Design review of a minibinder against an SbsA Ig-like domain-containing protein

The starting design was a 66-residue minibinder that laid two helices against its target, an SbsA Ig-like domain-containing protein from Acidobacteriota. All structures and binding outcomes here were computed, and none was checked by experiment.

Target sequence: MKRLLLVLVATAASVSAQTAARRATNLAALLAYPAFYHGRPIVLIGNVTTDQNGRARVSDDNGSVRLVLKNSAPDGLDEIRGEFWDISRMKPDDPRFSTYDLRKTFELDPDGPWPRSGEVTAIVVTAVRPATPPPAPSIRAIVLNPTRYIDQKVTISGQYSGRNLLGDLPEAPAKSRYDFVLRSADAAIWVINMRPKGKDFDLALDARIDTNRWLTLRGTVQHGRGLQWLDAEAGTLALAKPPAETPAEEPVRVPAGPPPEVVFSTPTEDETDVSTTTSVRVQFSRDIDPATLKGHVKASYVQAQSKERGEPDTPPINFTTQYSAATRVLEIRFAAPLERFRTIKLELLEGIAGADGQTLKPWTLTFVVGS

Starting design: SKFTQDVKFAMRRIAYLFKENGLYTDEGQMSERNEEYLMMIIEELAERSGYDEEELYQEVMKHLRK

In silico complex, binder last:
Amino acid sequence: MKRLLLVLVATAASVSAQTAARRATNLAALLAYPAFYHGRPIVLIGNVTTDQNGRARVSDDNGSVRLVLKNSAPDGLDEIRGEFWDISRMKPDDPRFSTYDLRKTFELDPDGPWPRSGEVTAIVVTAVRPATPPPAPSIRAIVLNPTRYIDQKVTISGQYSGRNLLGDLPEAPAKSRYDFVLRSADAAIWVINMRPKGKDFDLALDARIDTNRWLTLRGTVQHGRGLQWLDAEAGTLALAKPPAETPAEEPVRVPAGPPPEVVFSTPTEDETDVSTTTSVRVQFSRDIDPATLKGHVKASYVQAQSKERGEPDTPPINFTTQYSAATRVLEIRFAAPLERFRTIKLELLEGIAGADGQTLKPWTLTFVVGS
Amino acid sequence: SKFTQDVKFAMRRIAYLFKENGLYTDEGQMSERNEEYLMMIIEELAERSGYDEEELYQEVMKHLRK
Repeated sequence: MKRLLLVLVATAASVSAQTAARRATNLAALLAYPAFYHGRPIVLIGNVTTDQNGRARVSDDNGSVRLVLKNSAPDGLDEIRGEFWDISRMKPDDPRFSTYDLRKTFELDPDGPWPRSGEVTAIVVTAVRPATPPPAPSIRAIVLNPTRYIDQKVTISGQYSGRNLLGDLPEAPAKSRYDFVLRSADAAIWVINMRPKGKDFDLALDARIDTNRWLTLRGTVQHGRGLQWLDAEAGTLALAKPPAETPAEEPVRVPAGPPPEVVFSTPTEDETDVSTTTSVRVQFSRDIDPATLKGHVKASYVQAQSKERGEPDTPPINFTTQYSAATRVLEIRFAAPLERFRTIKLELLEGIAGADGQTLKPWTLTFVVGS
Repeated sequence: SKFTQDVKFAMRRIAYLFKENGLYTDEGQMSERNEEYLMMIIEELAERSGYDEEELYQEVMKHLRK
């Protein structure tokens, strides 16, 4: 008992703190998409009030969300930083219920049904400051204070993200197949009524090859169902340079999450009739430190049934790897077509680690090449 | 499988992102706007790959329902 308890405590204490990118948002978005925002560091602007029992809320015309604070917050229009929780997505034995006294705070009935999604929500506050007027239109300014910009024409710049390829937004406006996302700092916005192409560029909508490109455009800010988007003005889309001097917001430190895992691969385990010209793609659950991949990926033919004497040597398999942090996908490309009717073994060896230093459990894939 | 590895990967990744981002909920629900969004992505995949849109949709839904 003591050894098991000590191991659990030591494991929790020894896990590196993770950083997570903060997401700029607003109350309309939080209230509309509680599942998307659950467990995410966020920043928003809203009116803070505290009742006679010390309960604080942030509110605007769209509604309100409870605030869990260690100290009092000033009433009035504030910029709030914290982590958004949808209680329905927490397990009943989560230690945070004791740490933040959530059962008492939200008057949860111990004999009642567990809350449904969005029914009981909170922001666990890390910082509160009086809101500062926005200096100029930007993706972030629009997202934080949408009522200021709705129906106005703005010029913005952002990094191309295709059809929400990075998962920045919970829902699409669904106006056309050419709608795309721009992001800047911790904020993202949809662009409608424009194809992502111009004089010297034609950006891919469903591939990440173009996600390092910056664009500028003029458009009218529109909104619906907690989202904002730009209705683009024809002829205004152009390539842009990244902002030279925008300070990056420091990542929020959070308790370390679980170790990285392989979520899926193609080919899949024991897949047969695989093409001789296939590549292998591996999706990770968390970002991998690419330096740890070197020397830790192996590919080989599984030896066929033993022949007696004269068994041919197993030929080596030469390959290259390419890892994309944006997608958390490792691609293994073979230097030559694979031998027909052979079984391939691909191994991710011990030593591969996530960006936070947590190790990937060794992983193996086998598949059979067809004709 | 009748799908190429590139198309299989695309379908698995679409399903993964929809789950990871909460567009398809743990209760097996998806808003009308997110269903329209999914259909637009699948339509593009069908055009680029030459596979039947309905077949691609059904395969993605298999991955979502797991």

On binder helix 1, Phe9, Arg12 and Tyr16 gathered around target Phe264, while Asp6 and Lys8 formed salt bridges with target Arg281 and Glu271, respectively. On helix 2, Glu44, Glu47 and Arg48 paired with target Arg163, Arg177 and Asp206. Each mutant was built from and compared with the incumbent, the best design up to that point.

The first mutant combined M40I and E44A, and the bottom line was much poorer predicted binding. On helix 2, Met40 had rested against target Ala174, Ser176 and Arg177, and Glu44 had paired with target Arg163, though close to the like charge of target Asp206. The mutant could not be placed reliably. Branched isoleucine may lack methionine's reach, and alanine cannot form a salt bridge, but the two effects were not separated.

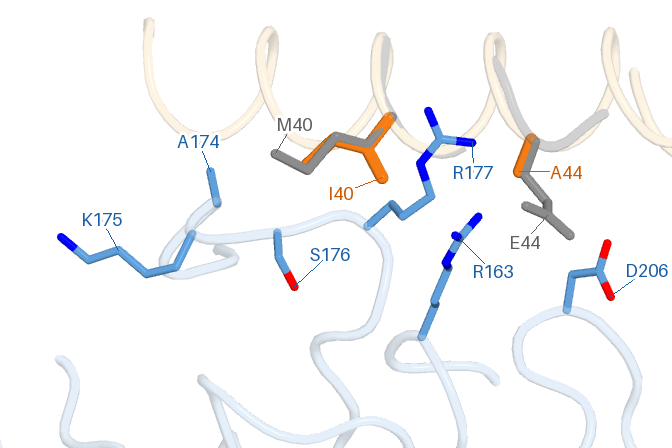
M40I and E44A are laid onto the earlier pose near target Arg163, Ser176 and Arg177, with old side chains gray, new ones orange and target residues blue. Dashes in these pictures mark polar contacts in a single prediction; some don't hold up in repeat predictions, and the text doesn't count them.

Judged against the incumbent, the D6N and F9A mutant had a far looser predicted hold. On helix 1, Asp6 had paired with target Arg281, and Phe9 had nestled among target Phe264, Thr266, Arg281 and Val329. No dependable pose emerged. Removing a charge and a large ring together probably left this end of the helix with little to hold it.

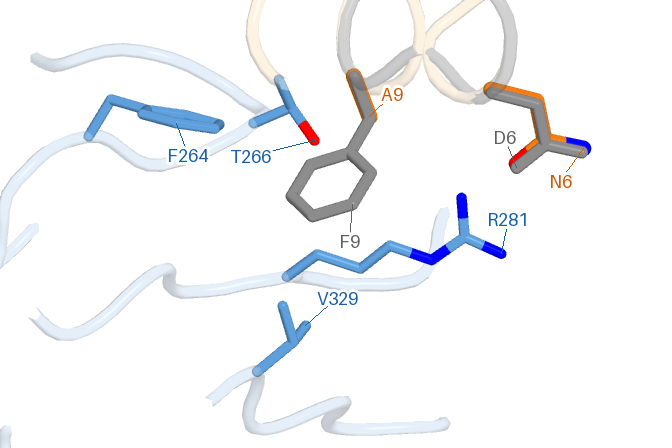
F9A and D6N are laid onto the earlier pose beside target Phe264, Thr266, Arg281 and Val329.

The R13Y and Y37E mutant was expected to bind more tightly than the incumbent. On helix 1, Tyr13 lay against target Val9, Gln283 and Thr327, where arginine had hydrogen-bonded to the latter two. On helix 2, Tyr37 had touched target Arg163, Ala172 and Trp190 and bonded to that arginine's backbone; Glu37 kept the alanine contact and formed a salt bridge with the arginine. The binder shifted, bringing Ile41 onto target Leu165 and costing Glu44 its salt bridge. Either the new ring or a better-placed acid could explain the gain, and both changes were kept.

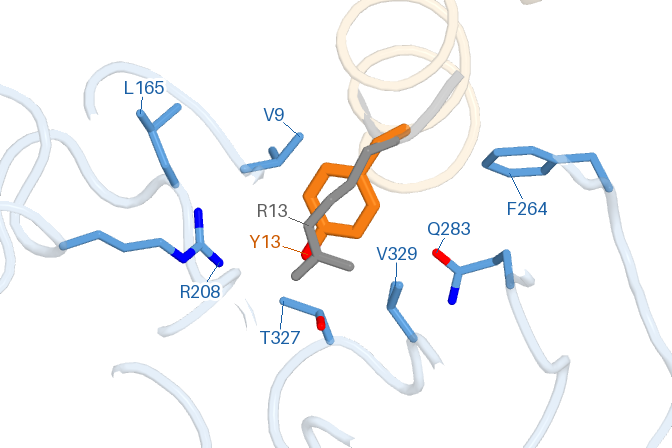
R13Y is shown with target Val9, Leu165, Gln283 and Thr327.

The predicted effect of E20R with R33Q was strongly negative. Glu20 on helix 1 had paired with target Arg328, so Arg20 set two positive charges together. Arg33 on helix 2 had paired with target Glu171, whereas Gln33 found no lasting partner. The binder moved, and Asn21 left target Phe36. Losing both charge pairs was the likely cause.

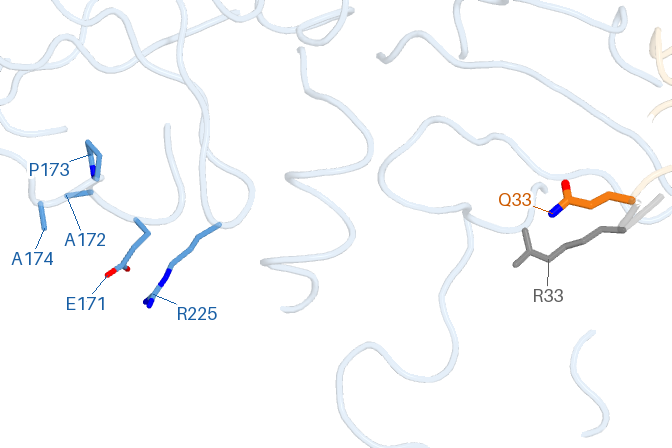
R33Q is shown with target Glu171, Pro173 and Arg225.

With Y16I and D26Y, the binder was predicted to rank far below the incumbent. Tyr16 on helix 1 had covered target Val263, Phe264 and Gln283, while Asp26 in the loop had only grazed target Arg89. The mutant had no trustworthy placement. The loss of the broad ring at position 16 seemed the likelier cause, although it was not tested alone.

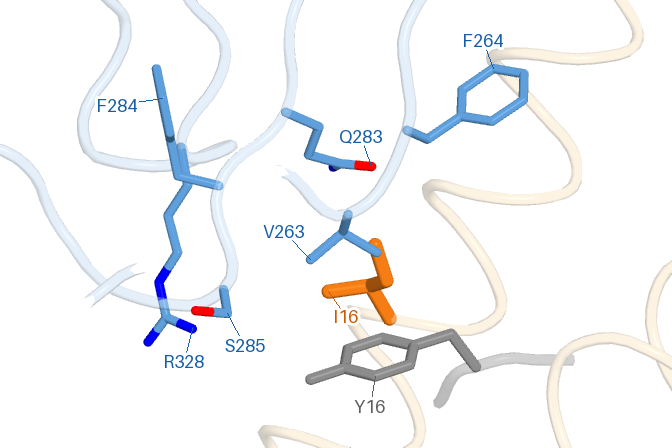
Y16I is shown with target Val263, Phe264 and Gln283.

A10I with L23F sharply weakened predicted affinity. Ala10 on helix 1 had scarcely met the target, and Ile10 reached target Leu4. In the loop, Phe23 kept leucine's contact with target Pro170 and added target Phe36. However, the binder shifted, and Glu20 and Asn21 lost backbone hydrogen bonds with target Arg89 and Phe36. The extra bulk may have gained local contacts at the expense of the overall fit.

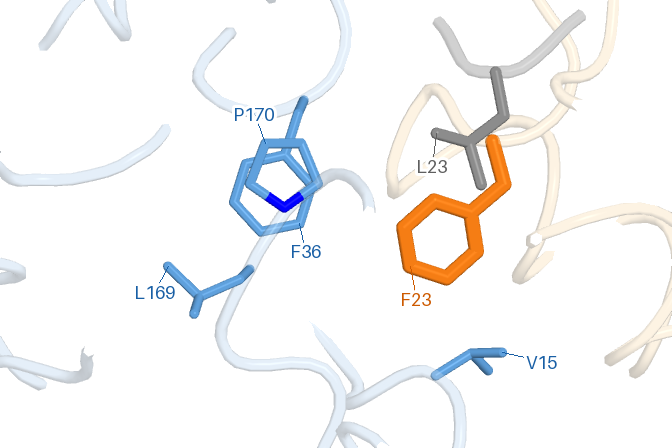
L23F is shown with target Phe36, Leu169 and Pro170.

The bottom line on L17K with M40F was improved predicted binding. On helix 2, Phe40 retained methionine's contacts with target Ser176 and Arg177 and added target Arg163, plausibly because a flat ring lies well against arginine. On helix 1, Leu17 had made only glancing contact, and Lys17 sat near the like charge of target Arg328, which offered no obvious benefit. Binder Tyr16 gained a hydrogen bond to that arginine, while Glu43 lost its salt bridge to target Arg177. Both changes were carried forward, with the credit unresolved.

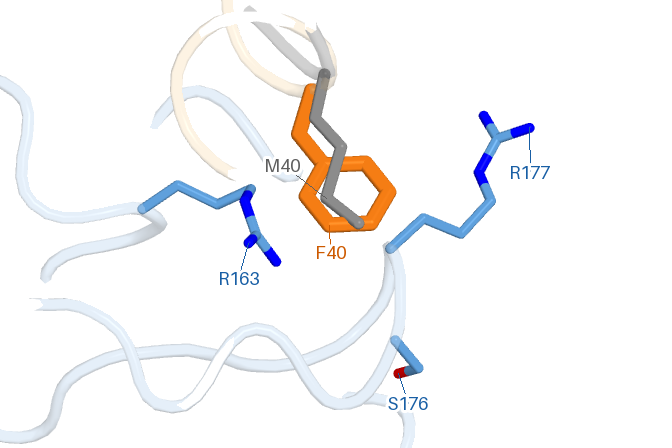
M40F is shown with target Arg163, Ser176 and Arg177.

Against the new incumbent, the Q5L and E47L mutant had a much looser modelled hold. On helix 1, Leu5 still touched target Pro267 but could not make glutamine's hydrogen bond to target Glu271. On helix 2, Leu47 merely brushed target Arg177, with which Glu47 had formed a salt bridge. One or both sites apparently needed a polar partner.

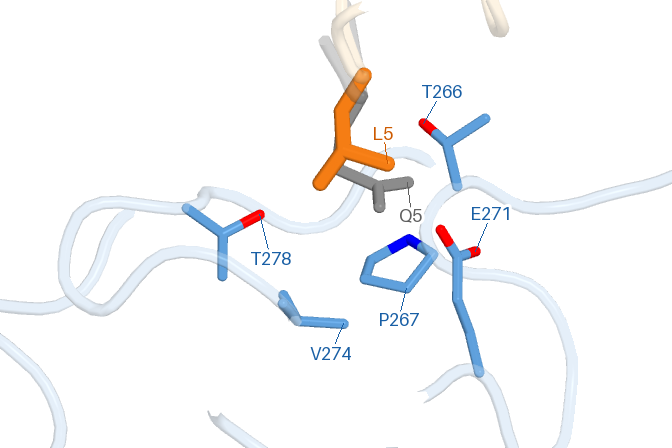
Q5L is shown with target Thr266, Pro267 and Glu271.

The Q5N and F9Y mutant was expected to bind far less tightly than the incumbent. Both changes on helix 1 were conservative, yet no reliable pose was found. Asparagine may be too short to reach target Glu271 as Gln5 had, and a tyrosine hydroxyl may not fit where Phe9 had met target Phe264, Thr266, Arg281 and Val329.

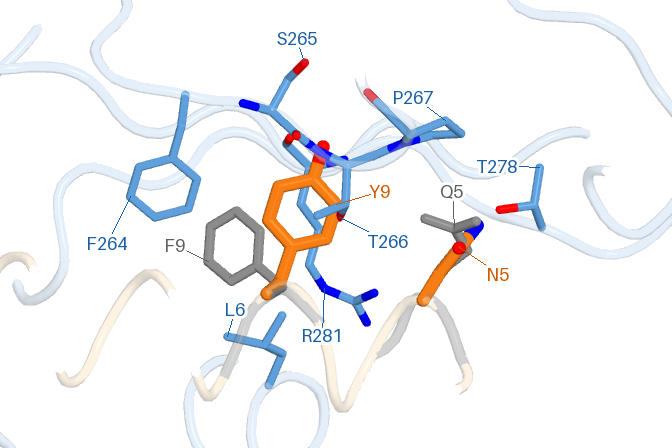
F9Y and Q5N are laid onto the earlier pose near target Phe264, Thr266, Pro267 and Arg281.

The computed effect of D6T with L45I on binding was strongly negative. Threonine removed the charge with which Asp6 had engaged target Arg281, and the mutant's placement was uncertain. Leu45 on helix 2 had no persistent target contact, so the salt bridge was the more direct suspect, although isoleucine might have disturbed the binder's own fold.

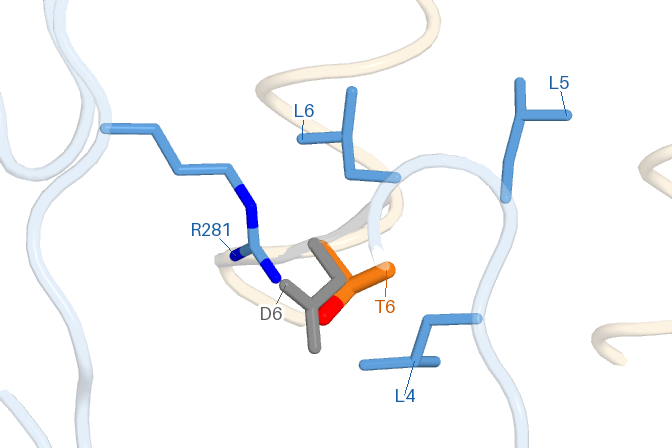
D6T is laid onto the earlier pose near target Leu4, Leu5, Leu6 and Arg281.

With Y13F and E36H, the binder was predicted to rank alongside the incumbent. Phe13 kept tyrosine's contacts with target Gln283 and Thr327 and added target Leu165 and Arg208. On helix 2, Glu36 had only skimmed target Ala174, and His36 had no regular partner. Packing grew around target Leu165, but binder Asn21 lost its contacts with target Phe36 and Arg40, so gains and losses may have cancelled. Neither change was kept.

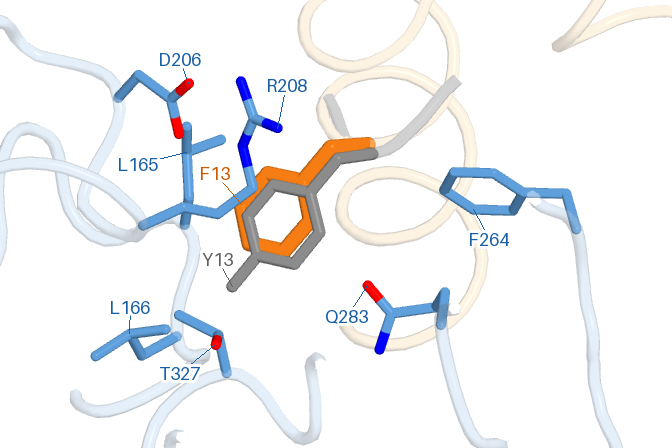
Y13F is shown with target Leu165, Arg208, Gln283 and Thr327.

D6M with Y13F greatly weakened predicted affinity. Asp6 had paired with target Arg281 and Tyr13 had rested on target Gln283 and Thr327, but the mutant could not be positioned with confidence. Since Y13F had been tolerated alongside E36H, suspicion fell on D6M. Like asparagine and threonine before it, methionine offered the arginine no opposite charge.

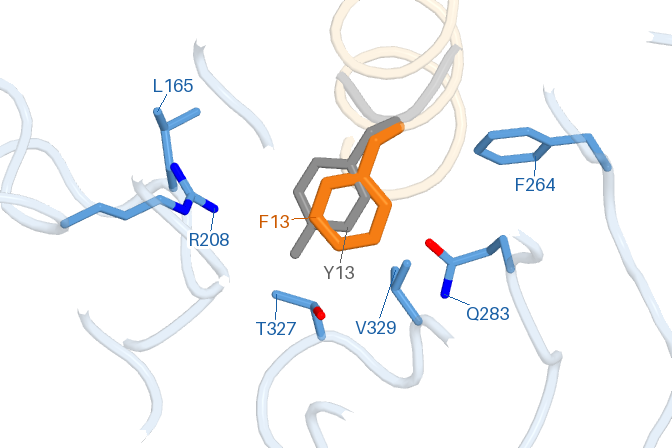
Y13F is laid onto the earlier pose near target Leu165, Phe264, Gln283 and Thr327.

For A10D with N34S, the bottom line was better predicted binding. Ala10 had lacked a stable contact, whereas Asp10 formed a salt bridge from helix 1 to target Arg208, despite the nearby negative charge of target Asp206. Position 34 on helix 2 remained marginal, with serine just brushing target Glu171. The new charge pair was the more plausible source of the gain, though it was not isolated. Both changes passed into the incumbent.

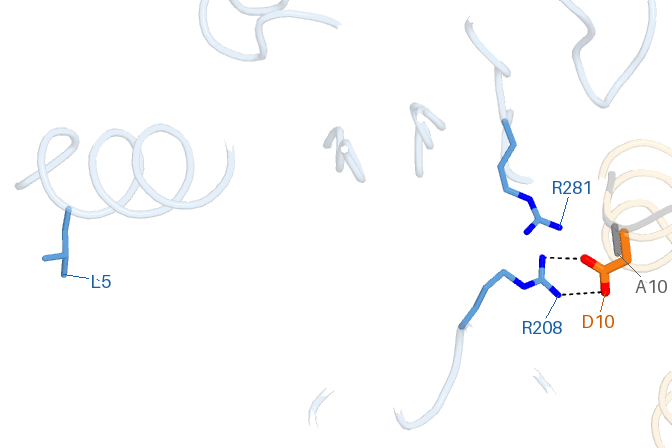
A10D is shown with target Leu5, Arg208 and Arg281.

Judged against that incumbent, the Y16M and E43G mutant had a far looser predicted hold. Met16 still touched target Phe264 and Gln283 but lost tyrosine's contact with target Val263 and its hydrogen bond to target Arg328. On helix 2, Glu43 had regained its salt bridge to target Arg177, which glycine could not supply. The binder shifted, and Asp10 and Glu37 lost their salt bridges too. The missing ring, the missing charge and glycine's tendency to loosen helices could all have contributed.

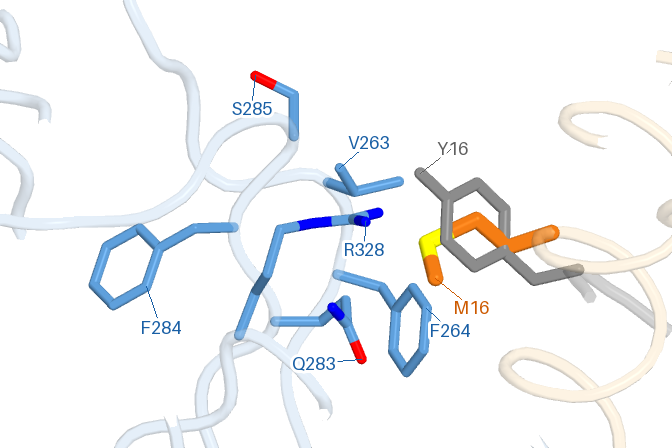
Y16M is shown with target Val263, Phe264, Gln283 and Arg328.

The E20D and N21Q mutant was expected to bind much less tightly than the incumbent. At the end of helix 1, Asp20 kept the salt bridge to target Arg328 and added one to target Arg89. Gln21 stayed against target Phe36 but lost asparagine's hydrogen bond to target Arg40. The pose moved, breaking the salt bridges of binder Asp10 and Glu37 and the hydrogen bond of binder Tyr16. Altered side-chain lengths may have drawn the binder away from these more distant partners.

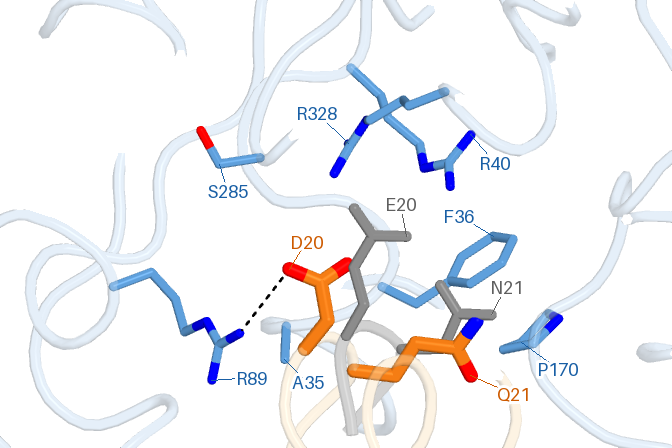
N21Q and E20D are shown with target Phe36, Arg40, Arg89 and Arg328.

The best design overall carried A10D, R13Y, L17K, N34S, Y37E and M40F. It was predicted to bind far better than the starting design, and its interface was modelled with confidence.

Final design: SKFTQDVKFDMRYIAYKFKENGLYTDEGQMSERSEEELMFIIEELAERSGYDEEELYQEVMKHLRK

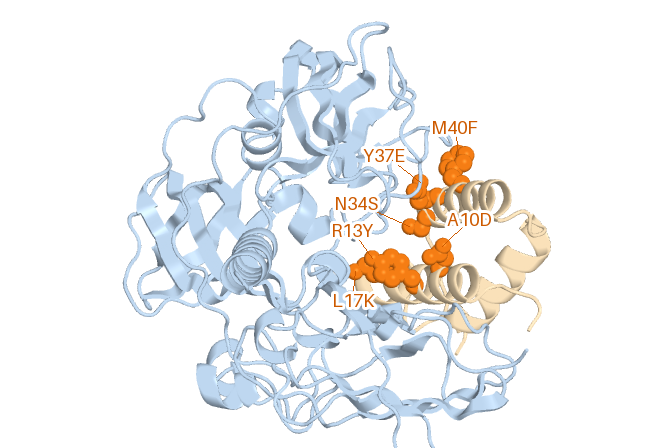
The final complex is shown with the target pale blue, the binder pale orange and the side chains that differ from the start as orange spheres.

Because changes came in pairs, the preferences at single positions remained inferences. On helix 1, the predictions favored an aromatic row: Phe9 and Tyr16 around target Phe264, and tyrosine or phenylalanine at position 13 against target Gln283 and Thr327. On helix 2, they favored Phe40 against target Arg163 and Arg177. Around these rings they favored acids facing the target's arginines, with binder Asp6, Asp10, Glu20 and Glu37 meeting target Arg281, Arg208, Arg328 and Arg163, respectively, and binder Glu43 and Glu47 sharing target Arg177. Binder Gln5 and Arg33 also seemed worth keeping beside target Glu271. The predictions went against mutants that replaced the rings at positions 9 or 16, neutralized or reversed the paired acids, or added hydrophobic bulk at positions 10 and 23. Even conservative swaps could fare badly, and a new local contact was no assurance of better predicted binding when established contacts were lost elsewhere.